# A nanobody against an anti-anti-sigma factor

The target, an anti-anti-sigma factor from Pseudomonadota: MPLVVTRDEDAGELIIRVTGQFDFGLHRDFRDAYRDASDVKRFVVDLQETDYMDSSALGMLLLLREHAESNVAQVELRNVRGELERILRIANFHQLFPMRG

The starting nanobody: QVQLAETGGGLVQPGGARTLSCAASESIRSLVILGWYRQAPGKPRELVAEISLLGITFYGDSLKGRFTISRDNAANTVNLQMNNLAPEDTALYYCNAEKKINGKTPEYWGQGTQVTVSS

This is the structural model for those sequences.
Amino acid sequence: MPLVVTRDEDAGELIIRVTGQFDFGLHRDFRDAYRDASDVKRFVVDLQETDYMDSSALGMLLLLREHAESNVAQVELRNVRGELERILRIANFHQLFPMRG
Amino acid sequence: QVQLAETGGGLVQPGGARTLSCAASESIRSLVILGWYRQAPGKPRELVAEISLLGITFYGDSLKGRFTISRDNAANTVNLQMNNLAPEDTALYYCNAEKKINGKTPEYWGQGTQVTVSS
């Protein structure tokens, strides 16, 4: 499954794990992962199994951030390492999102 | 409850241009996502463009920079400027909106306007 969504009710987290290619092909599925989520304290994008991301993925993260801020929720990028960390830092996303390795 | 009405479709020659407009039944400043999708016969509906309340835009991969989405607050419309049209752009074009209700963002659709590109 390219997207797995897990809700941790005790932590108030909604975790979106992206497997493989994080690109335009996931646009609808990524939006649907959070569209109906209320009462979330933190949205987590888990990149543990992500092989690749492009500018479309960066846009999807920015839209998630806009959604989260309107609901007074945080967005965190988790398991950020290697080439993905380099891409995100070049785009200055470390200034927009907490990033954890 | 949000009603969307598309205008601007019709027949256009290859290489031509066209602007589609979508009017909303409430202020577009209350709609967190506004967008355009299209569906050609026998194909799945696909994203053309969308724009968030804060102005973040997102375009489908196949458009090669030929299309531009914008919000027109004075006219209360979301517009799609289409340039250098080709037969493969022939489709029914749908307006789409998302409104924030109780932390969720249900979506709404117009009925569509047909754009036909032929020589």
């Amino acid at each position: 499954m390219p997207l797995v969504v897990t809700r941790d009710e005790d932590a108030g987290e909604l975790i979106i794990r992206v497997t493989g290619q994080f690109d335009f092909g996931l646009h609808r599925d990524f939006r649907d992962a959070y569209r109906d989520a209320s009462d979330v304290k933190r949205f987590v994008v888990d990149l543990q199994e992500t092989d690749y991301m492009d500018s479309s993925a960066l846009g999807m993260l920015l839209l998630l951030r806009e959604h989260a801020e309107s609901n007074v929720a945080q967005v965190e990028l988790r398991n950020v390492r290697g080439e993905l960390e380099r891409i995100l830092r070049i785009a200055n996303f470390h200034q927009l999102f907490p990033m954890r390795g | 409850q949000v009603q969307l009405a598309e205008t601007g479709g019709g027949l256009v020659q290859p290489g031509g241009a066209r602007t589609l407009s979508c009017a909303a039944s409430e202020s577009i400043r209350s709609l967190v996502i506004l967008g355009w999708y299209r569906q050609a016969p026998g194909k799945p509906r696909e994203l053309v463009a969308e724009i968030s309340l804060l102005g973040i835009t997102f375009y489908g991969d196949s458009l090669k920079g030929r299309f531009t989405i914008s919000r027109d607050n004075a006219a209360n419309t979301v517009n799609l400027q289409m340039n250098n049209l080709a037969p493969e752009d022939t489709a029914l074009y749908y307006c789409n909106a998302e409104k924030k209700i109780n932390g969720k963002t249900p979506e709404y659709w117009g009925q569509g306007t047909q754009v036909t590109v032929s020589s």

The site was mostly helical. On the target, Phe24, His27, Leu62 and Leu63 offered packing surfaces, Arg28, Arg31 and Arg35 supplied positive charge, and Glu66 and Glu69 supplied negative charge.

All structures and binding effects described here were computed, and none was measured. Each variant was built on and compared with the baseline, the best design so far. Swaps always refer to the nanobody, numbered sequentially rather than by an antibody scheme; CDR1 to CDR3 are its binding loops.

## The charged contacts and their neighbours

The first variant was Glu50Arg + Leu54Ile + Thr105Ile + Glu107Asp. Glu50 had paired with target Arg31 and His27, Leu54 lay against target Glu66, Thr105 hydrogen-bonded to the backbone of target Arg35, and Glu107 formed salt bridges with target Arg28 and Arg35. The predicted effect was strongly negative, and no reliable complex emerged. Reversing one charge and shortening another acid may have spoiled the match to the arginines.

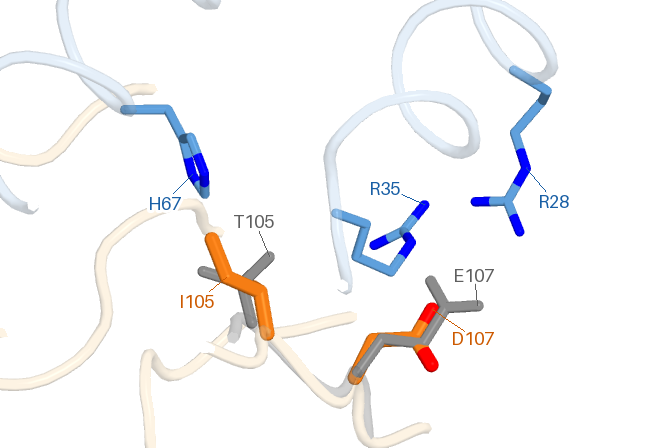
Thr105Ile and Glu107Asp overlaid on the baseline pose near target Arg28, Arg35 and His67, with old side chains gray, new ones orange and target residues blue. Dashes in these pictures mark polar contacts in a single prediction; the description keeps to bonds found in a majority of the models.

In Leu53Ser + Glu107Lys, the leucine had bonded through its backbone to target Glu66, and the glutamate had bridged two target arginines. This variant was far inferior by the score. Ser53 still bonded to Glu66, but Lys107 put a positive charge beside target Arg35, probably turning attraction into repulsion.

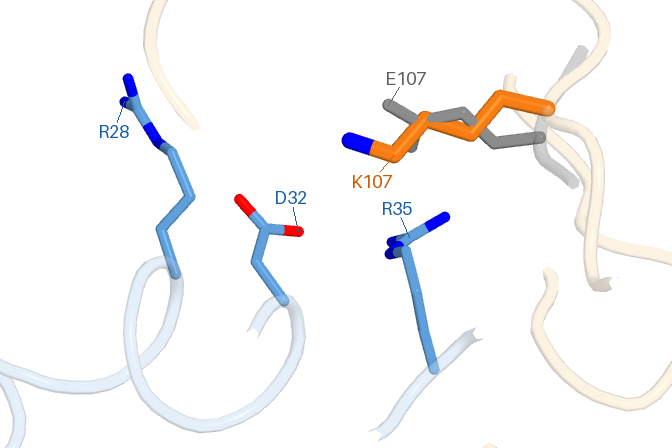
Glu107Lys with target Arg28, Asp32 and Arg35.

Val32Pro + Ile56Leu replaced a CDR1 valine with no steady contact and a CDR2 isoleucine resting on target Leu62 and Leu63. The predicted effect was neutral, so the baseline stayed. Pro32 only grazed the target, and Leu56 covered the same two leucines, apparently an even exchange of hydrophobic side chains.

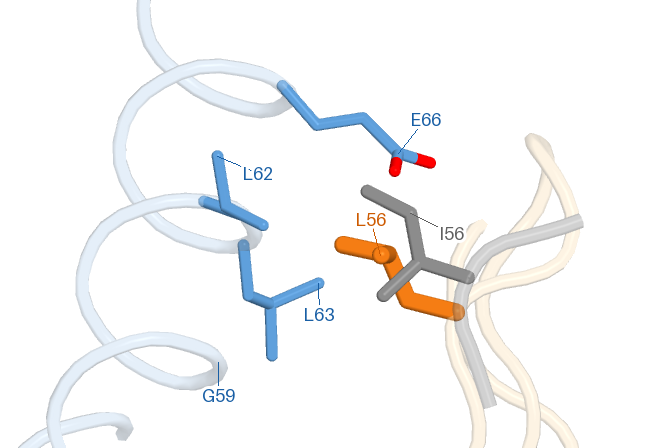
Ile56Leu with target Gly59, Leu62, Leu63 and Glu66.

Leu53Met + Glu98Lys again changed the leucine beside target Glu66, along with a CDR3 acid paired with target Arg31 and Arg35. The variant was much inferior by the score and could not be placed with confidence. A lysine facing two arginines was the likelier cause.

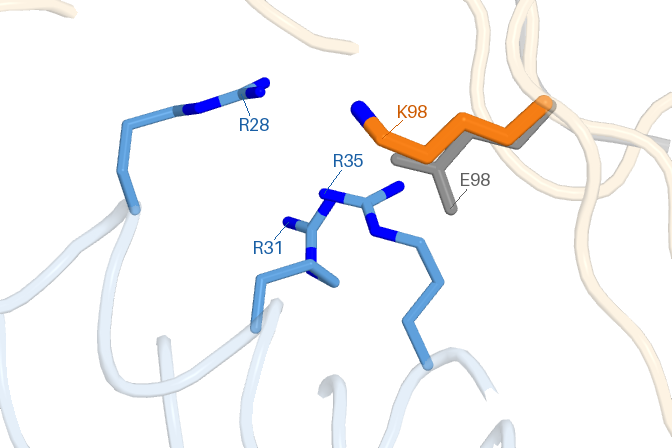
Glu98Lys overlaid on the baseline pose near target Arg28, Arg31 and Arg35.

## CDR1 and CDR2 along the target's Leu63 helix

Next came Ile33Leu + Leu53Arg + Leu54Arg + Ile56Leu. Ile33 had only brushed target Arg31 and Leu63, both leucines had made backbone bonds to target Glu66, and Ile56 had covered target Leu62 and Leu63. The predicted effect was positive, and all four swaps entered the baseline. Leu33 settled onto target Leu63, Arg54 formed a salt bridge with target Glu69, Arg53 made little contact, and Leu56 kept the hydrophobic packing. The added packing and charge pair plausibly helped, although neither was tested alone.

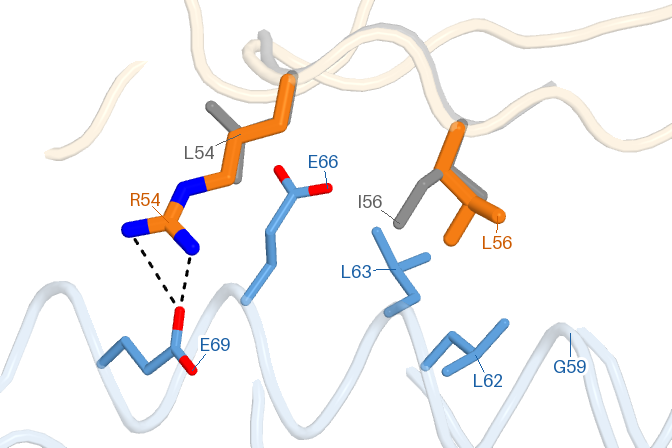
Ile56Leu and Leu54Arg with target Leu62, Leu63, Glu66 and Glu69.

Leu31Met + Val32Pro altered two peripheral CDR1 residues, of which only the valine even grazed the target, at Arg31. The pair proved superior by the score and was carried forward. Neither residue gained a contact, although Gly103 in CDR3 acquired a backbone bond to target Ser38. The contacts did not clearly explain the gain, especially as Pro32 had appeared in a neutral variant.

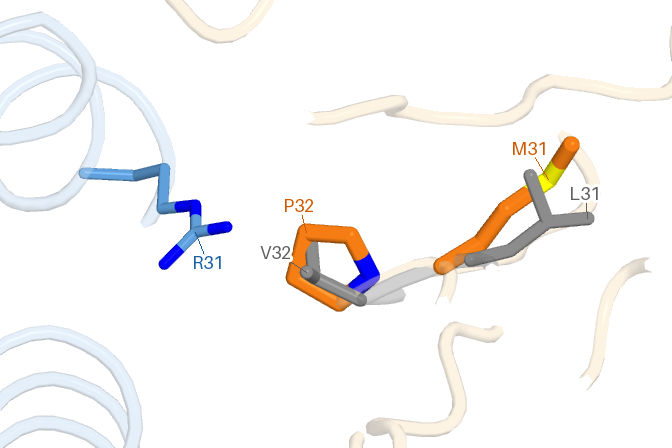
Val32Pro and Leu31Met with target Arg31.

Leu56Tyr + Tyr59Arg exchanged a leucine lying across target Gly59, Leu62 and Leu63, and a tyrosine at the fringe of target Phe24. Here the predicted effect was negative. Tyr56 packed only against Leu62, while Arg59 stayed marginal. The large ring may have fitted the helix surface less well than a branched chain.

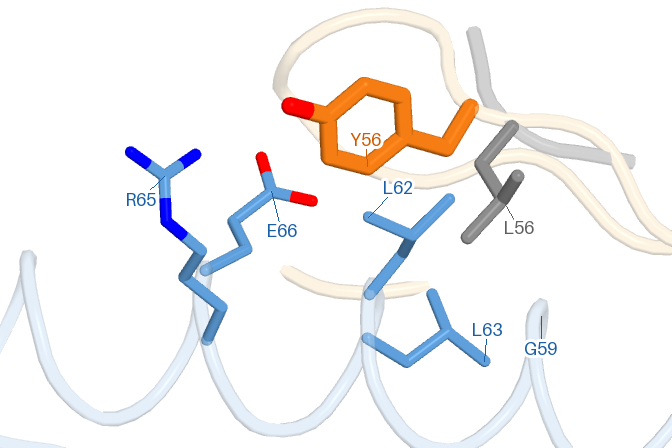
Leu56Tyr with target Gly59, Leu62, Leu63, Arg65 and Glu66.

## Around the target's Glu66 and Arg35

In Pro32Leu + Ser52Thr + Arg54His + Glu98Asp, the proline had made little contact, Ser52 had hydrogen-bonded to target Glu66, Arg54 had paired with target Glu69, and Glu98 with target Arg31 and Arg35. By the score, the variant was inferior. Leu32 reached target Ser70, and Thr52 and His54 both bonded to Glu66. However, the Glu69 bridge disappeared and the shorter Asp98 held only Arg31, losses that probably outweighed the gains.

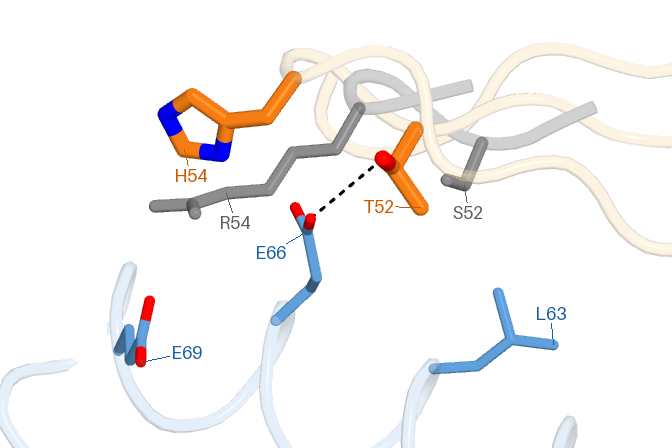
Arg54His and Ser52Thr with target Leu63, Glu66 and Glu69.

Ser52Gly + Glu98Tyr removed the hydroxyl bonded to target Glu66 and the acid between target Arg31 and Arg35. The predicted effect was again negative. Gly52 scarcely met the target. Tyr98 lay against both arginines and bonded to target Arg28, but the neighbouring Glu107 lost its bridge to Arg35. Neutral contacts seemed a poor substitute for charge pairs.

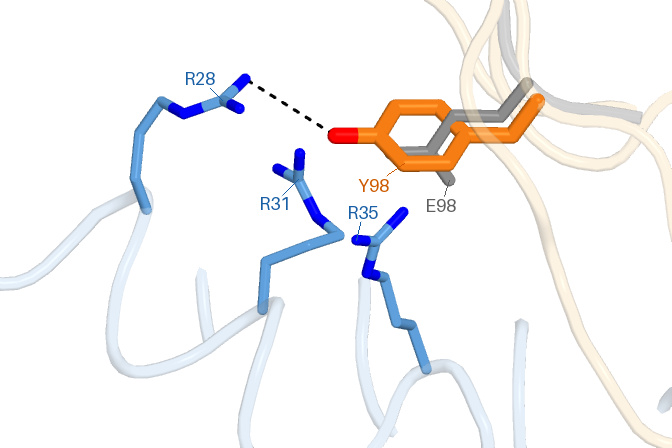
Glu98Tyr with target Arg28, Arg31 and Arg35.

Leu33Phe + Thr105Arg enlarged a leucine touching target Arg31 and Leu63, and a threonine bonded to target Arg35 and Asp36. A large negative effect was predicted. Phe33 kept both partners, while Arg105 reached target His67 but lost the bond to the Arg35 backbone. Extra positive charge beside Arg35, or crowding by the ring, could have been responsible.

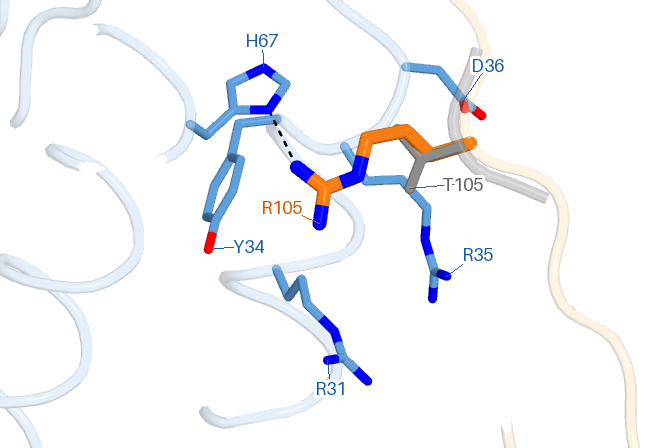
Thr105Arg with target Arg31, Tyr34, Arg35, Asp36 and His67.

## The hydrophobic patch and its rim

Arg54Gly + Leu56Pro replaced the partner of target Glu69 and the leucine covering target Gly59, Leu62 and Leu63. The result was far inferior by the score. Gly54 made just a backbone bond to target Glu66, and Pro56 left the hydrophobic patch. Losing both side-chain contacts probably hurt, and the swaps may also have distorted CDR2.

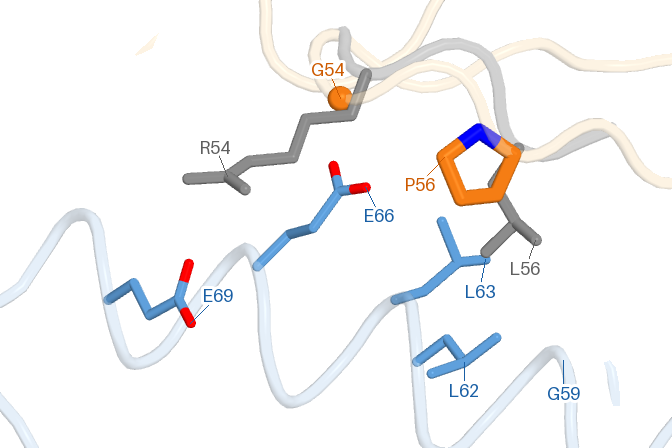
Leu56Pro and Arg54Gly with target Leu62, Leu63, Glu66 and Glu69.

In Glu50Tyr + Phe58Leu, the glutamate had hydrogen-bonded to target His27, and the phenylalanine had spanned target His27, Gly59, Met60 and Leu63. The predicted effect was positive, making this the new baseline. Tyr50 rested on target Leu63, while Leu58 lay against target Phe24 and Ser56. The smaller residue at 58 may have allowed a better fit, even though the nanobody's Asp61 now sat near the like-charged target Asp54.

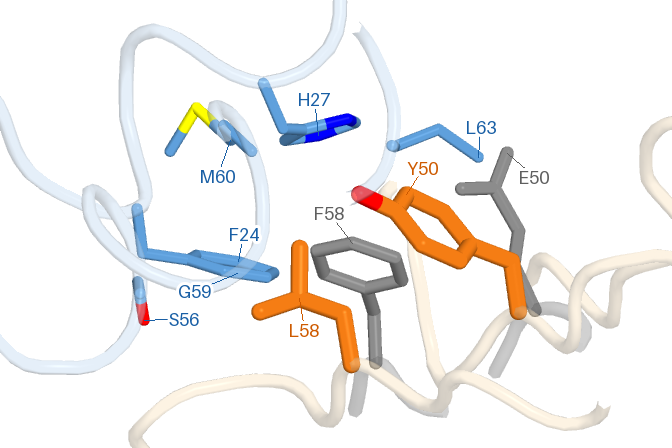
Phe58Leu and Glu50Tyr with target Phe24, His27, Ser56, Met60 and Leu63.

Leu56Asp + Tyr59Arg + Gly103Ala + Glu107Asp changed the leucine on target Leu62 and Leu63, two residues with only glancing contacts, and the acid bridging target Arg28 and Arg35. The predicted effect was strongly negative, with no dependable binding geometry. A charge on the hydrophobic patch would be costly to bury, and the shorter acid may have fallen short of the arginines.

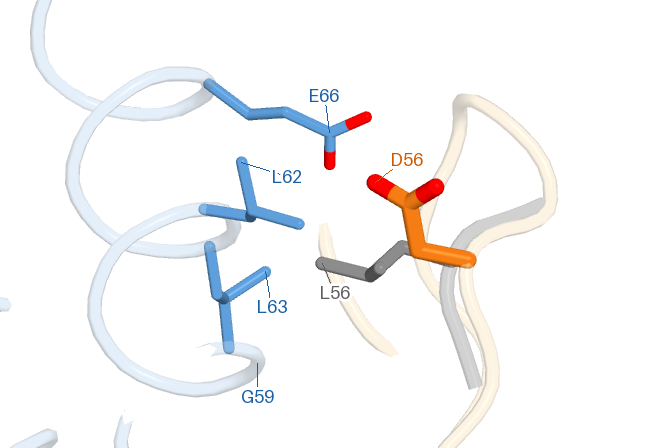
Leu56Asp overlaid on the baseline pose near target Gly59, Leu62, Leu63 and Glu66.

Ser52Lys + Leu58Met lengthened the serine bonded to target Glu66 and the leucine against target Phe24 and Ser56. This variant, too, was far inferior by the score, and its placement was uncertain. Although lysine complements glutamate in charge, it may not have fitted the space occupied by serine. The methionine's share remained unknown.

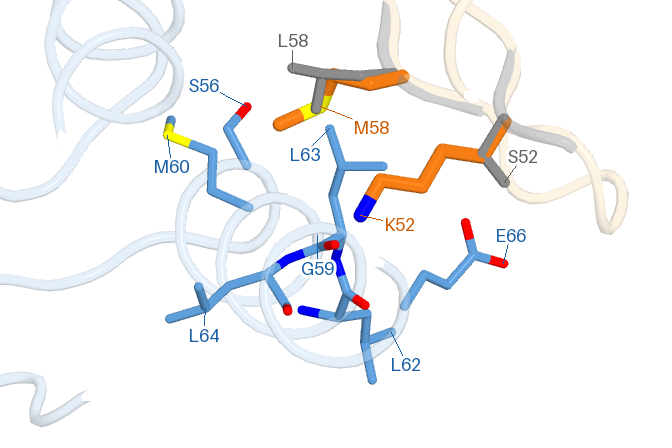
Leu58Met and Ser52Lys overlaid on the baseline pose near target Ser56, Met60, Leu63 and Glu66.

Leu33Phe + Leu58Tyr put rings in place of leucines touching target Arg31 and Leu63, and target Phe24 and Ser56, respectively. The score rated it inferior. Both rings kept those partners, so the contacts offered little explanation. Excess bulk was a possibility, consistent with the earlier Phe33 variant.

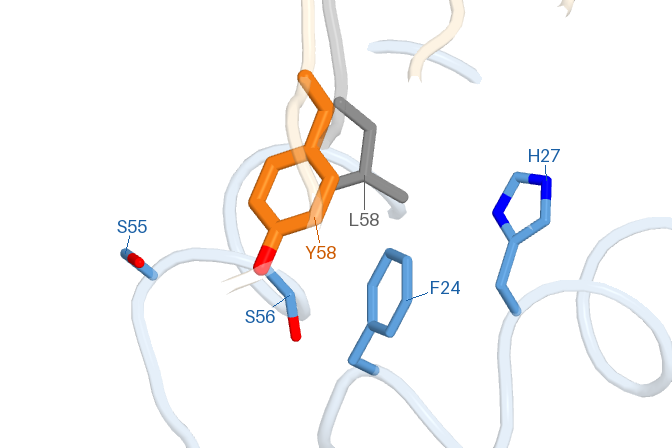
Leu58Tyr with target Phe24, His27, Ser55 and Ser56.

## Position 50 and the CDR3 tip

Tyr50Glu + Leu56Ile + Lys100Arg + Lys104Arg altered two residues on the target's Leu63 patch, a lysine bonded to target Asn71, and another resting on target Asp36. The predicted effect was neutral, and the baseline was retained. Glu50 regained its bond to target His27, Ile56 and Arg100 preserved their predecessors' contacts, and Arg104 drew away from Asp36. These alternatives appeared roughly equivalent.

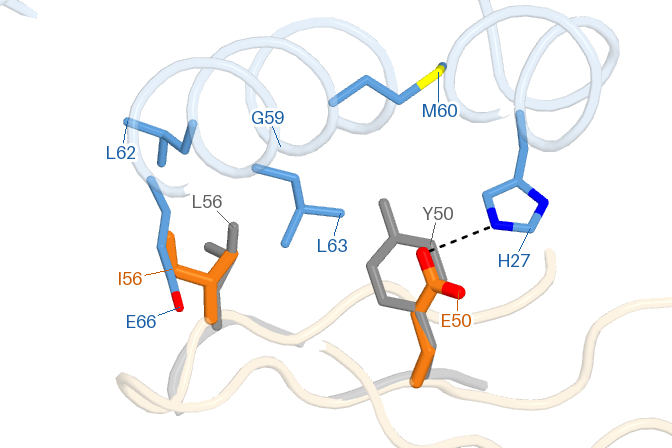
Leu56Ile and Tyr50Glu with target His27, Met60, Leu62 and Leu63.

Tyr50Glu + Lys104Arg changed only the tyrosine on target Leu63 and the lysine on target Asp36. It was level with the baseline by the score and was not adopted. Glu50 again bonded to target His27, and Arg104 barely reached Asp36. Since restoring the glutamate carried no evident cost, the earlier gain probably owed more to Phe58Leu, although that swap was never tested alone.

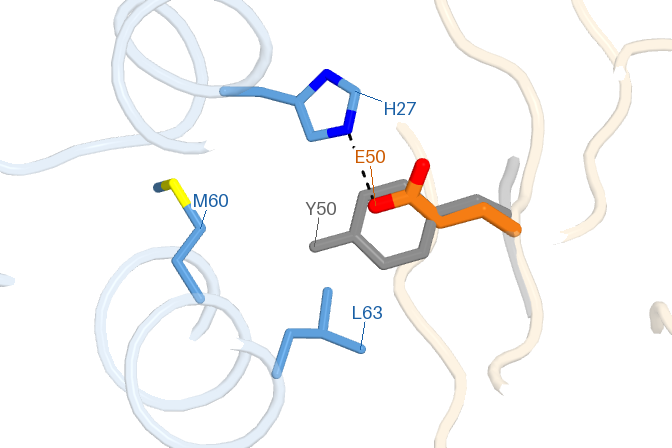
Tyr50Glu with target His27, Met60 and Leu63.

## What this target wants from a binder

The best design was the baseline established by Glu50Tyr + Phe58Leu: QVQLAETGGGLVQPGGARTLSCAASESIRSMPLLGWYRQAPGKPRELVAYISRRGLTLYGDSLKGRFTISRDNAANTVNLQMNNLAPEDTALYYCNAEKKINGKTPEYWGQGTQVTVSS

Relative to the start, it carried Leu31Met + Val32Pro + Ile33Leu + Glu50Tyr + Leu53Arg + Leu54Arg + Ile56Leu + Phe58Leu. It was far superior by the score, with a confidently predicted interface.

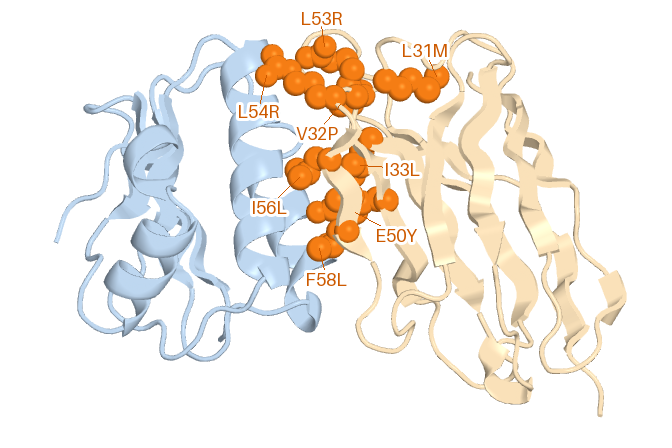
The final complex, with the target pale blue, the nanobody pale orange and side chains differing from the start as orange spheres.

The predictions favored moderately sized aliphatic side chains on the hydrophobic patch: Leu33 on target Leu63, leucine or isoleucine at 56 on target Leu62 and Leu63, and Leu58 beside target Phe24, which framework Leu47 also covered. Position 50 accepted tyrosine or glutamate.

Around that patch, they favored complementary polar groups. Glu98 and Glu107 answered the target's Arg28, Arg31 and Arg35, with Thr105 bonded to the adjoining backbone. A small hydroxyl at Ser52 met target Glu66, Arg54 paired with target Glu69, and lysine or arginine at 100 reached target Asn71.

Because the swaps came in groups, each preference remained an inference. The predictions argued against positive charge facing the arginine cluster, shorter acids at 98 or 107, replacing Ser52, rings at 33 or 58, and tyrosine, proline or aspartate at 56.